# Antibody Fv substitutions against arsenate reductase

Target, arsenate reductase from Pseudomonadota: MTTLYGISNCDTIKKAKKWLESNQIDYQFHDYRKDGLDQQWLINIEAKVGWESMLNKRGTTFRKLSEEQKDNIDREAALALMLELPAMIKRPILHTQNSYFVGFSADNYSKVFA

Starting Fv, numbered sequentially along each chain: VH: QVQLQESGPGLVKPSETLSLTCTVSGFSVSDYNLHWVRQAPGKGLEWLGVIDVDGDTHYNTPFTSRLTISVDTSKNQFSLKLSSVTAADTAVYYCARLSLYGEQHWGQGTLVTVSS VL: EIVLTQSPDFQSVTPKEKVTITCRASQSVYFFLHWYQQKPDQSPKLLIKHAKKLESGIPSRFSGSGSGTDFTLTINSLEAEDAATYYCQQENYFLLTFGQGTKLEIK

A model of the two together, with the target as the first chain:
């Protein structure tokens, strides 16, 4: 089973969906804003890919943190932030073949499904 | 300086709608999840619900049919409406920014009495 | 739904004593457990977040421990100003719950 996680009105999610559909890959989409985000799901993914690779530093939410907060982010702070503000999770996250993959590029997805 | 302040009628008749507004300064209501919490006299804290940064709401189960939380970004305010109130809804109502990543900020609380 | 049960409900304590308050969750909340202090006629104040992280400005006599379902708030040398009601709280994206509270009074 292949599952794509993210937030539905995001450009990178639209690109990932188009790539999967064009390559005839069956998948389910989970919008963690609308379909739910629970602590166990977040903890399990973090255990596999690491909080640093999951943390979205490109948005306004991250830029609004103080410099001290940005410099002192650790695992617990990052997980708490992601749970409170799901936009802080990099998107998409792809779950396939018992593995998780963070972010979208056509090249990366080609390697995953090769 | 971050401040939240509750306002609204202190007395509401049974069966009517309790309506409160939280006026926020020092941050934008669109940047944080914003909560309502109440405390009946002599009782513990009871979380009512939240409106998140995307405008989606989540309510404590006993209140899902009666509670509406909304935001007005142009006024930097968010609001509580609780319909069909009874004496059991008499409480101090707090608006709050309950972030566990940053600083927390609570309003001073406002007592609302439900009585004829 | 997650229920938080505190113990004791009430404790009368002497200044300088060590005080321990417990919170038990009905299911694992991992480290997402927080402690608040509320004095009469005041808003609650966050003391400890994520089980053991002391909030800025909170005296070092307060500490927290535990994970999963069992958590403890400790006041190592009680001051008279610590007379208050203490609440544990858990959160997730959808739901916050508070414990029923523990009231501390000074003898």

All structures and binding outcomes here were predicted in silico, not measured.

## VL F31Y/F32M

With VL F31Y/F32M, predicted affinity fell sharply from that of the starting design, which remained the reference (the best design so far). VL Phe31 had rested against target Glu76 and Leu79, and VL Phe32 against target Gln39, Ile43, Leu79 and Leu83. The mutant could not be placed reliably, so its contacts were unknown.

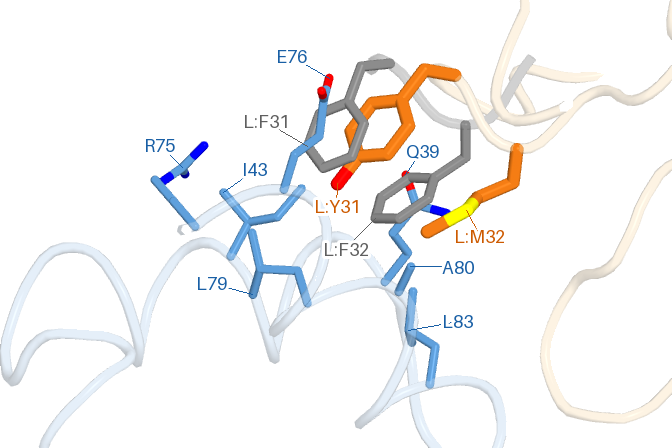
VL F31Y/F32M near target Gln39, Ile43, Glu76, Leu79 and Leu83, with old side chains gray, new ones orange and target residues blue. Here and below, any dashes link polar atoms that lie close in one sampled model; the description keeps to bonds found in a majority of the models.

## VH S99Y / VL H50A

This pair underperformed the reference in silico by a wide margin. VH Tyr99 lay against target Glu84 and Leu85 but lacked the serine's hydrogen bond to Glu84. VL His50 had contacted target Ala80, whereas the alanine only grazed target Glu76. Elsewhere, VL Phe31 reached target Ile43 and VH Val53 lost target Leu85. Either substitution could have been responsible.

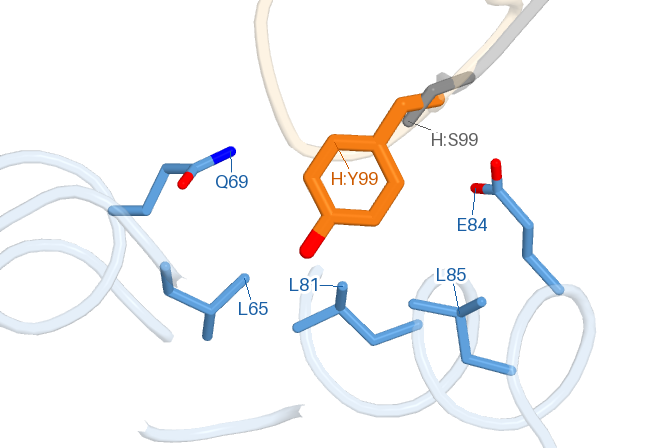
VH S99Y beside target Leu81, Glu84 and Leu85.

## VL F31N

The predicted effect of VL F31N was strongly negative, and no dependable binding pose emerged. A small polar amide probably could not replace the phenyl ring's packing against target Leu79 and Glu76, both in a helix.

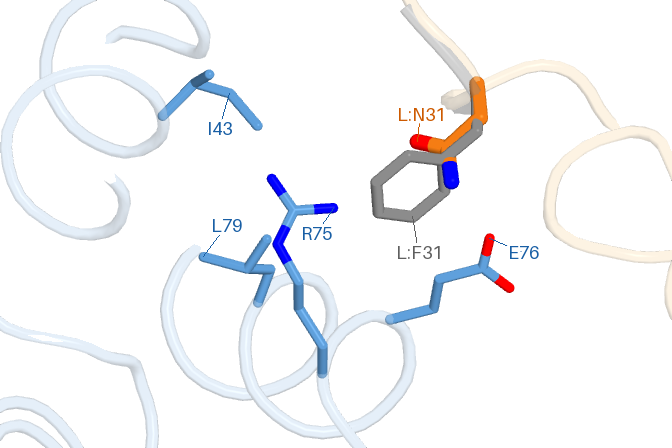
VL F31N overlaid on the reference pose, near target Glu76 and Leu79.

## VH G102R / VL F31L

Predicted affinity decreased greatly with this pair. VH Gly102 had only brushed target Gln69, and the mutant's position was too uncertain to assign contacts. Arginine may have crowded CDR-H3, or leucine may have fitted target Glu76 and Leu79 less well than the flat ring.

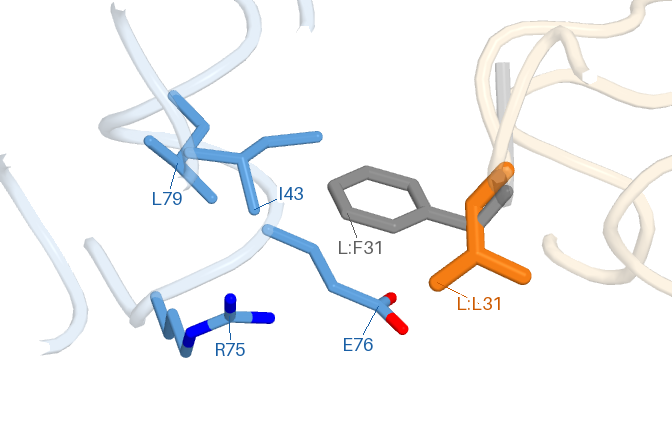
VL F31L with target Ile43, Arg75, Glu76 and Leu79.

## VL F32W

VL F32W left predicted affinity about the same and was not carried forward. Tryptophan kept the phenylalanine's contacts with target Gln39, Ile43, Leu79 and Leu83, adding Leu42 and Ala80. This largely hydrophobic patch apparently had room for a bigger ring, but the extra contact brought no clear benefit.

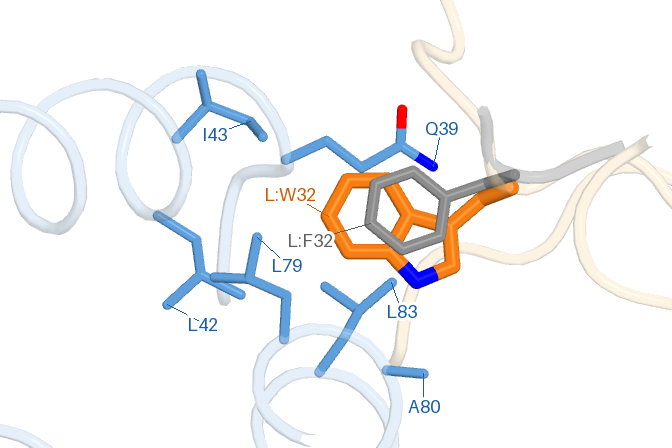
VL F32W among target Gln39, Leu42, Ile43, Leu79, Ala80 and Leu83.

## VL Y30S/N92V

VL Y30S/N92V had a large negative predicted effect. In the reference, VL Tyr30 covered target Gln39, Gln40 and Ile43, while VL Asn92 also met Gln39. The mutant yielded no trustworthy pose. Loss of the ring was a plausible cause, though inseparable from the valine's effect.

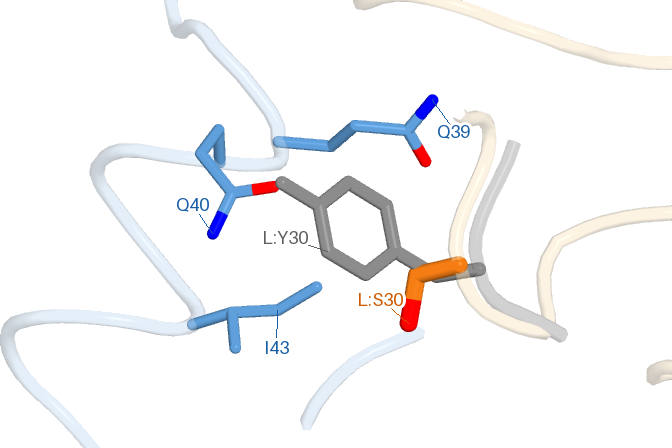
VL Y30S beside target Gln39, Gln40 and Ile43.

## VL Y30L/F31R

Predicted affinity fell steeply for VL Y30L/F31R, and the complex was not modelled with confidence. The substitutions removed adjacent CDR-L1 rings that had lain against target Ile43 and Leu79, respectively. Leucine and arginine together may have matched that helical surface poorly.

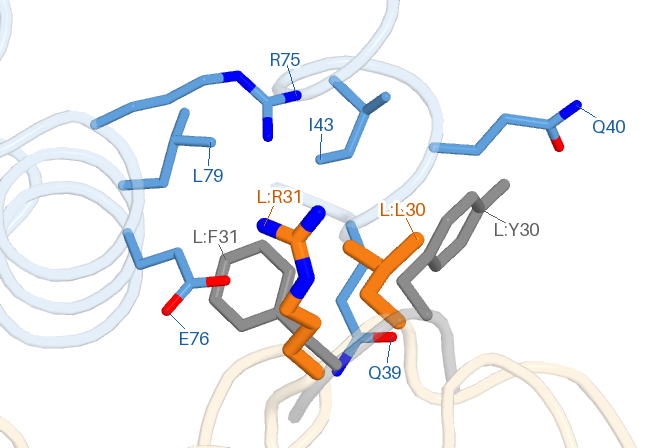
VL Y30L/F31R overlaid on the reference pose, near target Gln39, Ile43, Glu76 and Leu79.

## VH L100Y / VL F31L

In silico, this mutant substantially underperformed the reference. VH Leu100 had hydrogen-bonded to target Glu84 through its backbone, but no reliable pose showed whether tyrosine did too. Both mutants containing VL F31L had now fared poorly, which cast suspicion on it without isolating it.

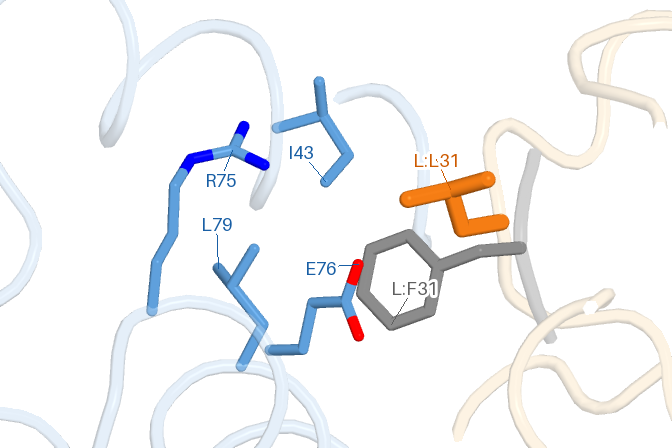
VL F31L near target Ile43, Arg75, Glu76 and Leu79.

## VH N33H

VH N33H decreased predicted affinity. Histidine preserved the asparagine's hydrogen bond to the target Glu84 backbone and added packing there, but VH Val53 lost contact with target Leu85. The bulkier side chain may have displaced that neighbouring hydrophobic contact.

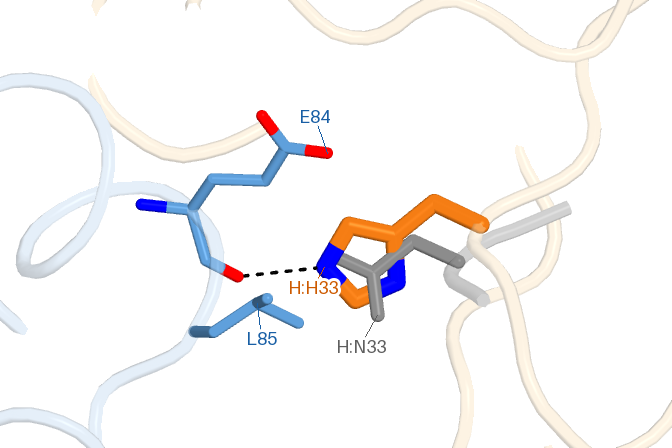
VH N33H beside target Glu84 and Leu85.

## VL F31Y

On its own, VL F31Y had a negative predicted effect. Tyrosine still touched target Glu76 but no longer met Leu79. Since only a hydroxyl had been added, the result suggested that this position preferred a fully nonpolar ring against the leucine.

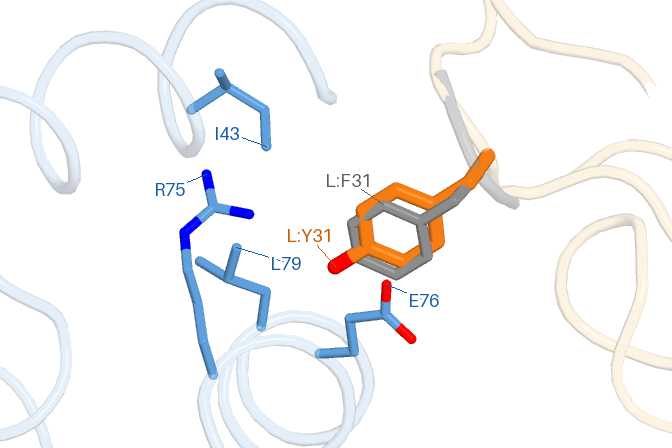
VL F31Y with target Ile43, Arg75, Glu76 and Leu79.

## VL E91T

Predicted affinity rose with VL E91T, and this mutant became the reference. Threonine retained the glutamate's backbone hydrogen bond to target Gln39, and VL Gln90 gained a hydrogen bond to the same residue. A shorter, uncharged side chain may have let CDR-L3 settle better around it.

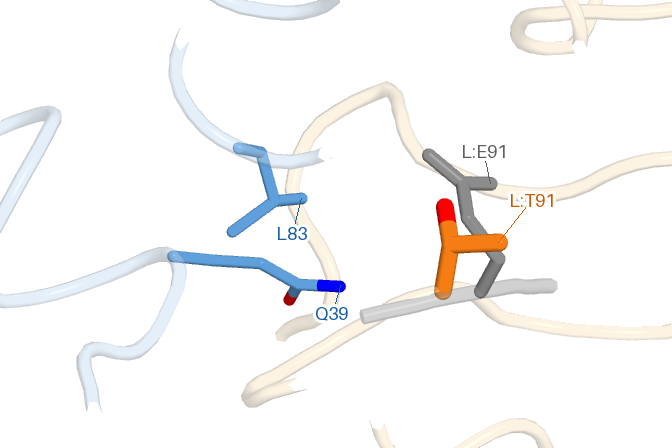
VL E91T near target Gln39 and Leu83.

## VH D54E / VL F31H

Against the new reference, this pair decreased predicted affinity sharply. VH Glu54 still lay against target Arg33 but lacked the aspartate's salt bridge, while VH Asp56 gained one to that arginine. VL His31 kept target Glu76 and lost Leu79. That echoed the tyrosine mutant, making the polar ring a plausible cause.

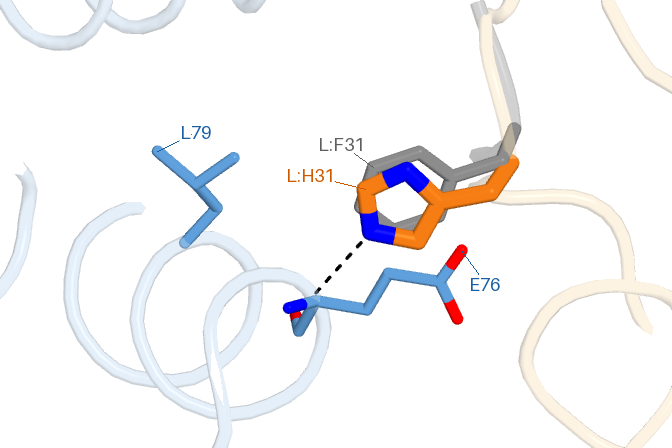
VL F31H beside target Glu76 and Leu79.

## VH S99K / VL Y30E

The predicted effect of these two substitutions was strongly negative. VH Ser99 had hydrogen-bonded to target Glu84, and although lysine could in principle pair with that acid, no credible pose supported this. Glutamate also put a charge where the VL Tyr30 ring had covered target Ile43, which may have contributed.

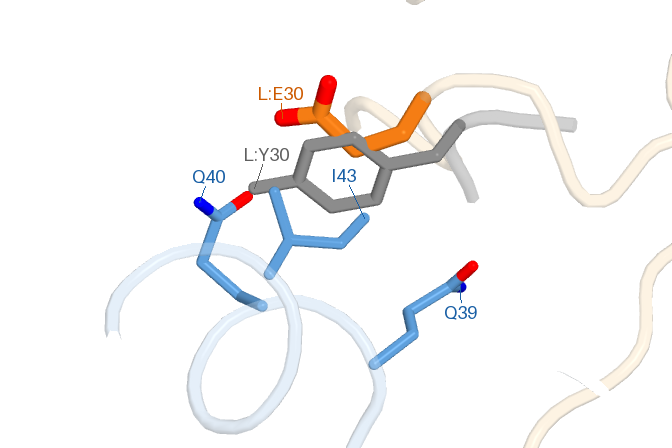
VL Y30E near target Gln39, Gln40 and Ile43.

## VH V53W / VL T91N

This combination greatly underperformed the reference in silico, and its contacts could not be established. Tryptophan may have been too large for the spot where VH Val53 met target Leu85. Alternatively, asparagine may have disturbed the backbone bond from VL Thr91 to target Gln39.

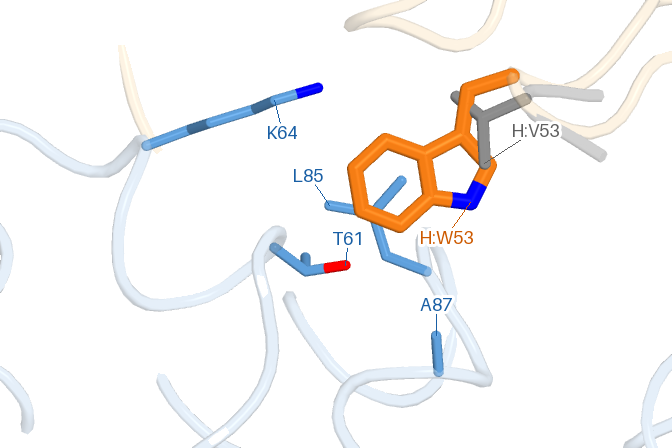
VH V53W among target Thr61, Lys64, Leu85 and Ala87.

## VH D56F

The predicted effect of VH D56F was roughly neutral, so the reference stood. Aspartate had made only glancing contact with target Arg33 and Lys34, whereas phenylalanine lay against both. The added packing may have been offset by losing a negative charge near these basic residues.

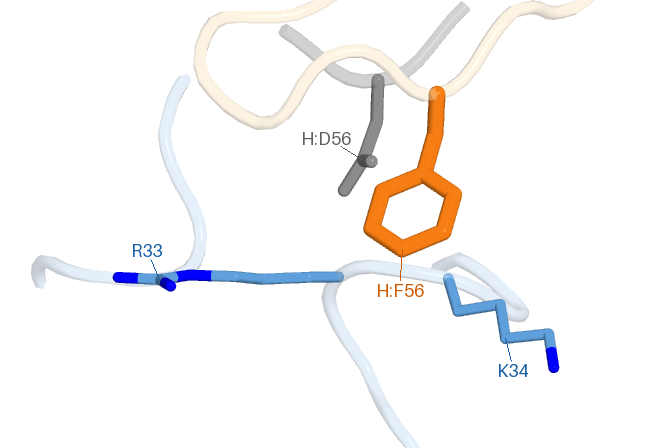
VH D56F beside target Arg33 and Lys34.

## VH S99P/L100S

VH S99P/L100S increased predicted affinity and joined VL E91T in the reference. VH Pro99 gave up the serine's hydrogen bond to target Glu84. VH Ser100 kept the leucine's backbone bond to that glutamate and added a side-chain bond, along with bonds to the target Ala80 and Leu81 backbone and packing against Ala80 and Glu84.

Next door, VH Tyr101 gained packing against target Gln69 and hydrogen bonds to the backbone of Gln69 and Ile73. Meanwhile, VL Gln90 lost its bond to target Gln39, and VL Asn92 lost contact with target Asp38. Proline may have shaped CDR-H3 while the small serine let it approach closely, but neither was tested alone.

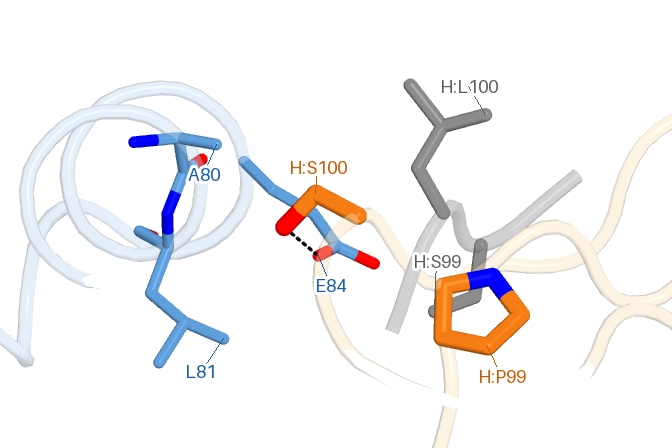
VH S99P/L100S with target Ala80, Leu81 and Glu84.

## VH D54E / VL F94N

This mutant outperformed the reference in silico, and both substitutions were kept. VH Glu54 rested against target Arg33 in place of the aspartate's salt bridge, and VH Asp52 gained a bridge to that arginine. Neither VL Phe94 in the reference nor VL Asn94 held a steady target contact, so contacts did not explain any contribution there. The gain could not be assigned to either substitution, but it suggested that VL F31H had been the liability in the earlier pairing with VH D54E.

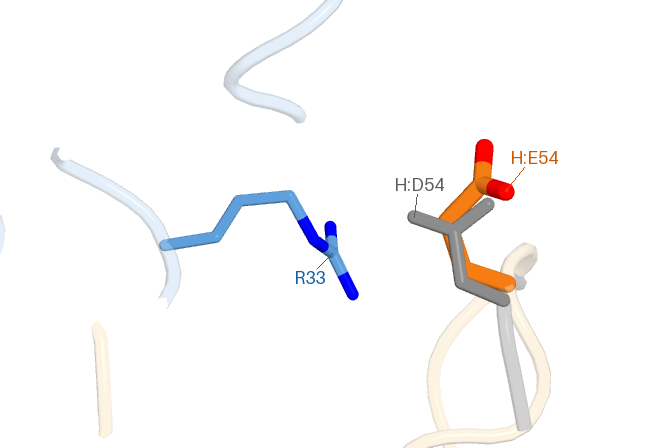
VH D54E beside target Arg33.

## VH D54E/S99P/L100S / VL E91T/F94N

The best design overall carried these five substitutions. It far outperformed the starting Fv in silico, and its interface was modelled with confidence.

Final Fv: VH: QVQLQESGPGLVKPSETLSLTCTVSGFSVSDYNLHWVRQAPGKGLEWLGVIDVEGDTHYNTPFTSRLTISVDTSKNQFSLKLSSVTAADTAVYYCARLPSYGEQHWGQGTLVTVSS VL: EIVLTQSPDFQSVTPKEKVTITCRASQSVYFFLHWYQQKPDQSPKLLIKHAKKLESGIPSRFSGSGSGTDFTLTINSLEAEDAATYYCQQTNYNLLTFGQGTKLEIK

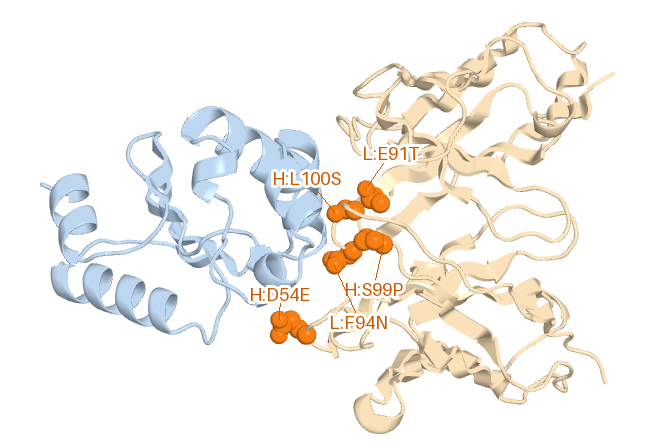
The whole final complex, with the target pale blue, the binder pale orange and the side chains that differ from the start as orange spheres.

## What the predictions favored

On VL, the predictions favored aromatic rings at positions 30 to 32, covering the target's helical surface around Gln39, Ile43, Leu79 and Leu83. Phenylalanine was the clearest preference, at VL 31, while VL 32 accepted phenylalanine or tryptophan. Support for VL Tyr30 came only from double mutants. At VL 91, whose backbone bonded to target Gln39, neutral threonine was preferred to glutamate.

On VH, they favored hydrogen bonding around target Glu84, supplied by VH Asn33 and by VH Ser100 paired with Pro99, with VH Tyr101 reaching the target Gln69 and Ile73 backbone. The best design also kept compact VH Val53 against target Leu85 and set the acidic VH Asp52, Glu54 and Asp56 around target Arg33. Salt bridges ran from VH Asp31 to target Lys64 and from VL Lys53 to target Asp74 and Glu76, though neither binder position was varied.

The predictions argued against polar side chains at VL 31, histidine at VH 33 and combinations that removed CDR-L1 rings. Enlarging a side chain for extra contact, as at VL 32 and VH 56, brought no clear predicted gain.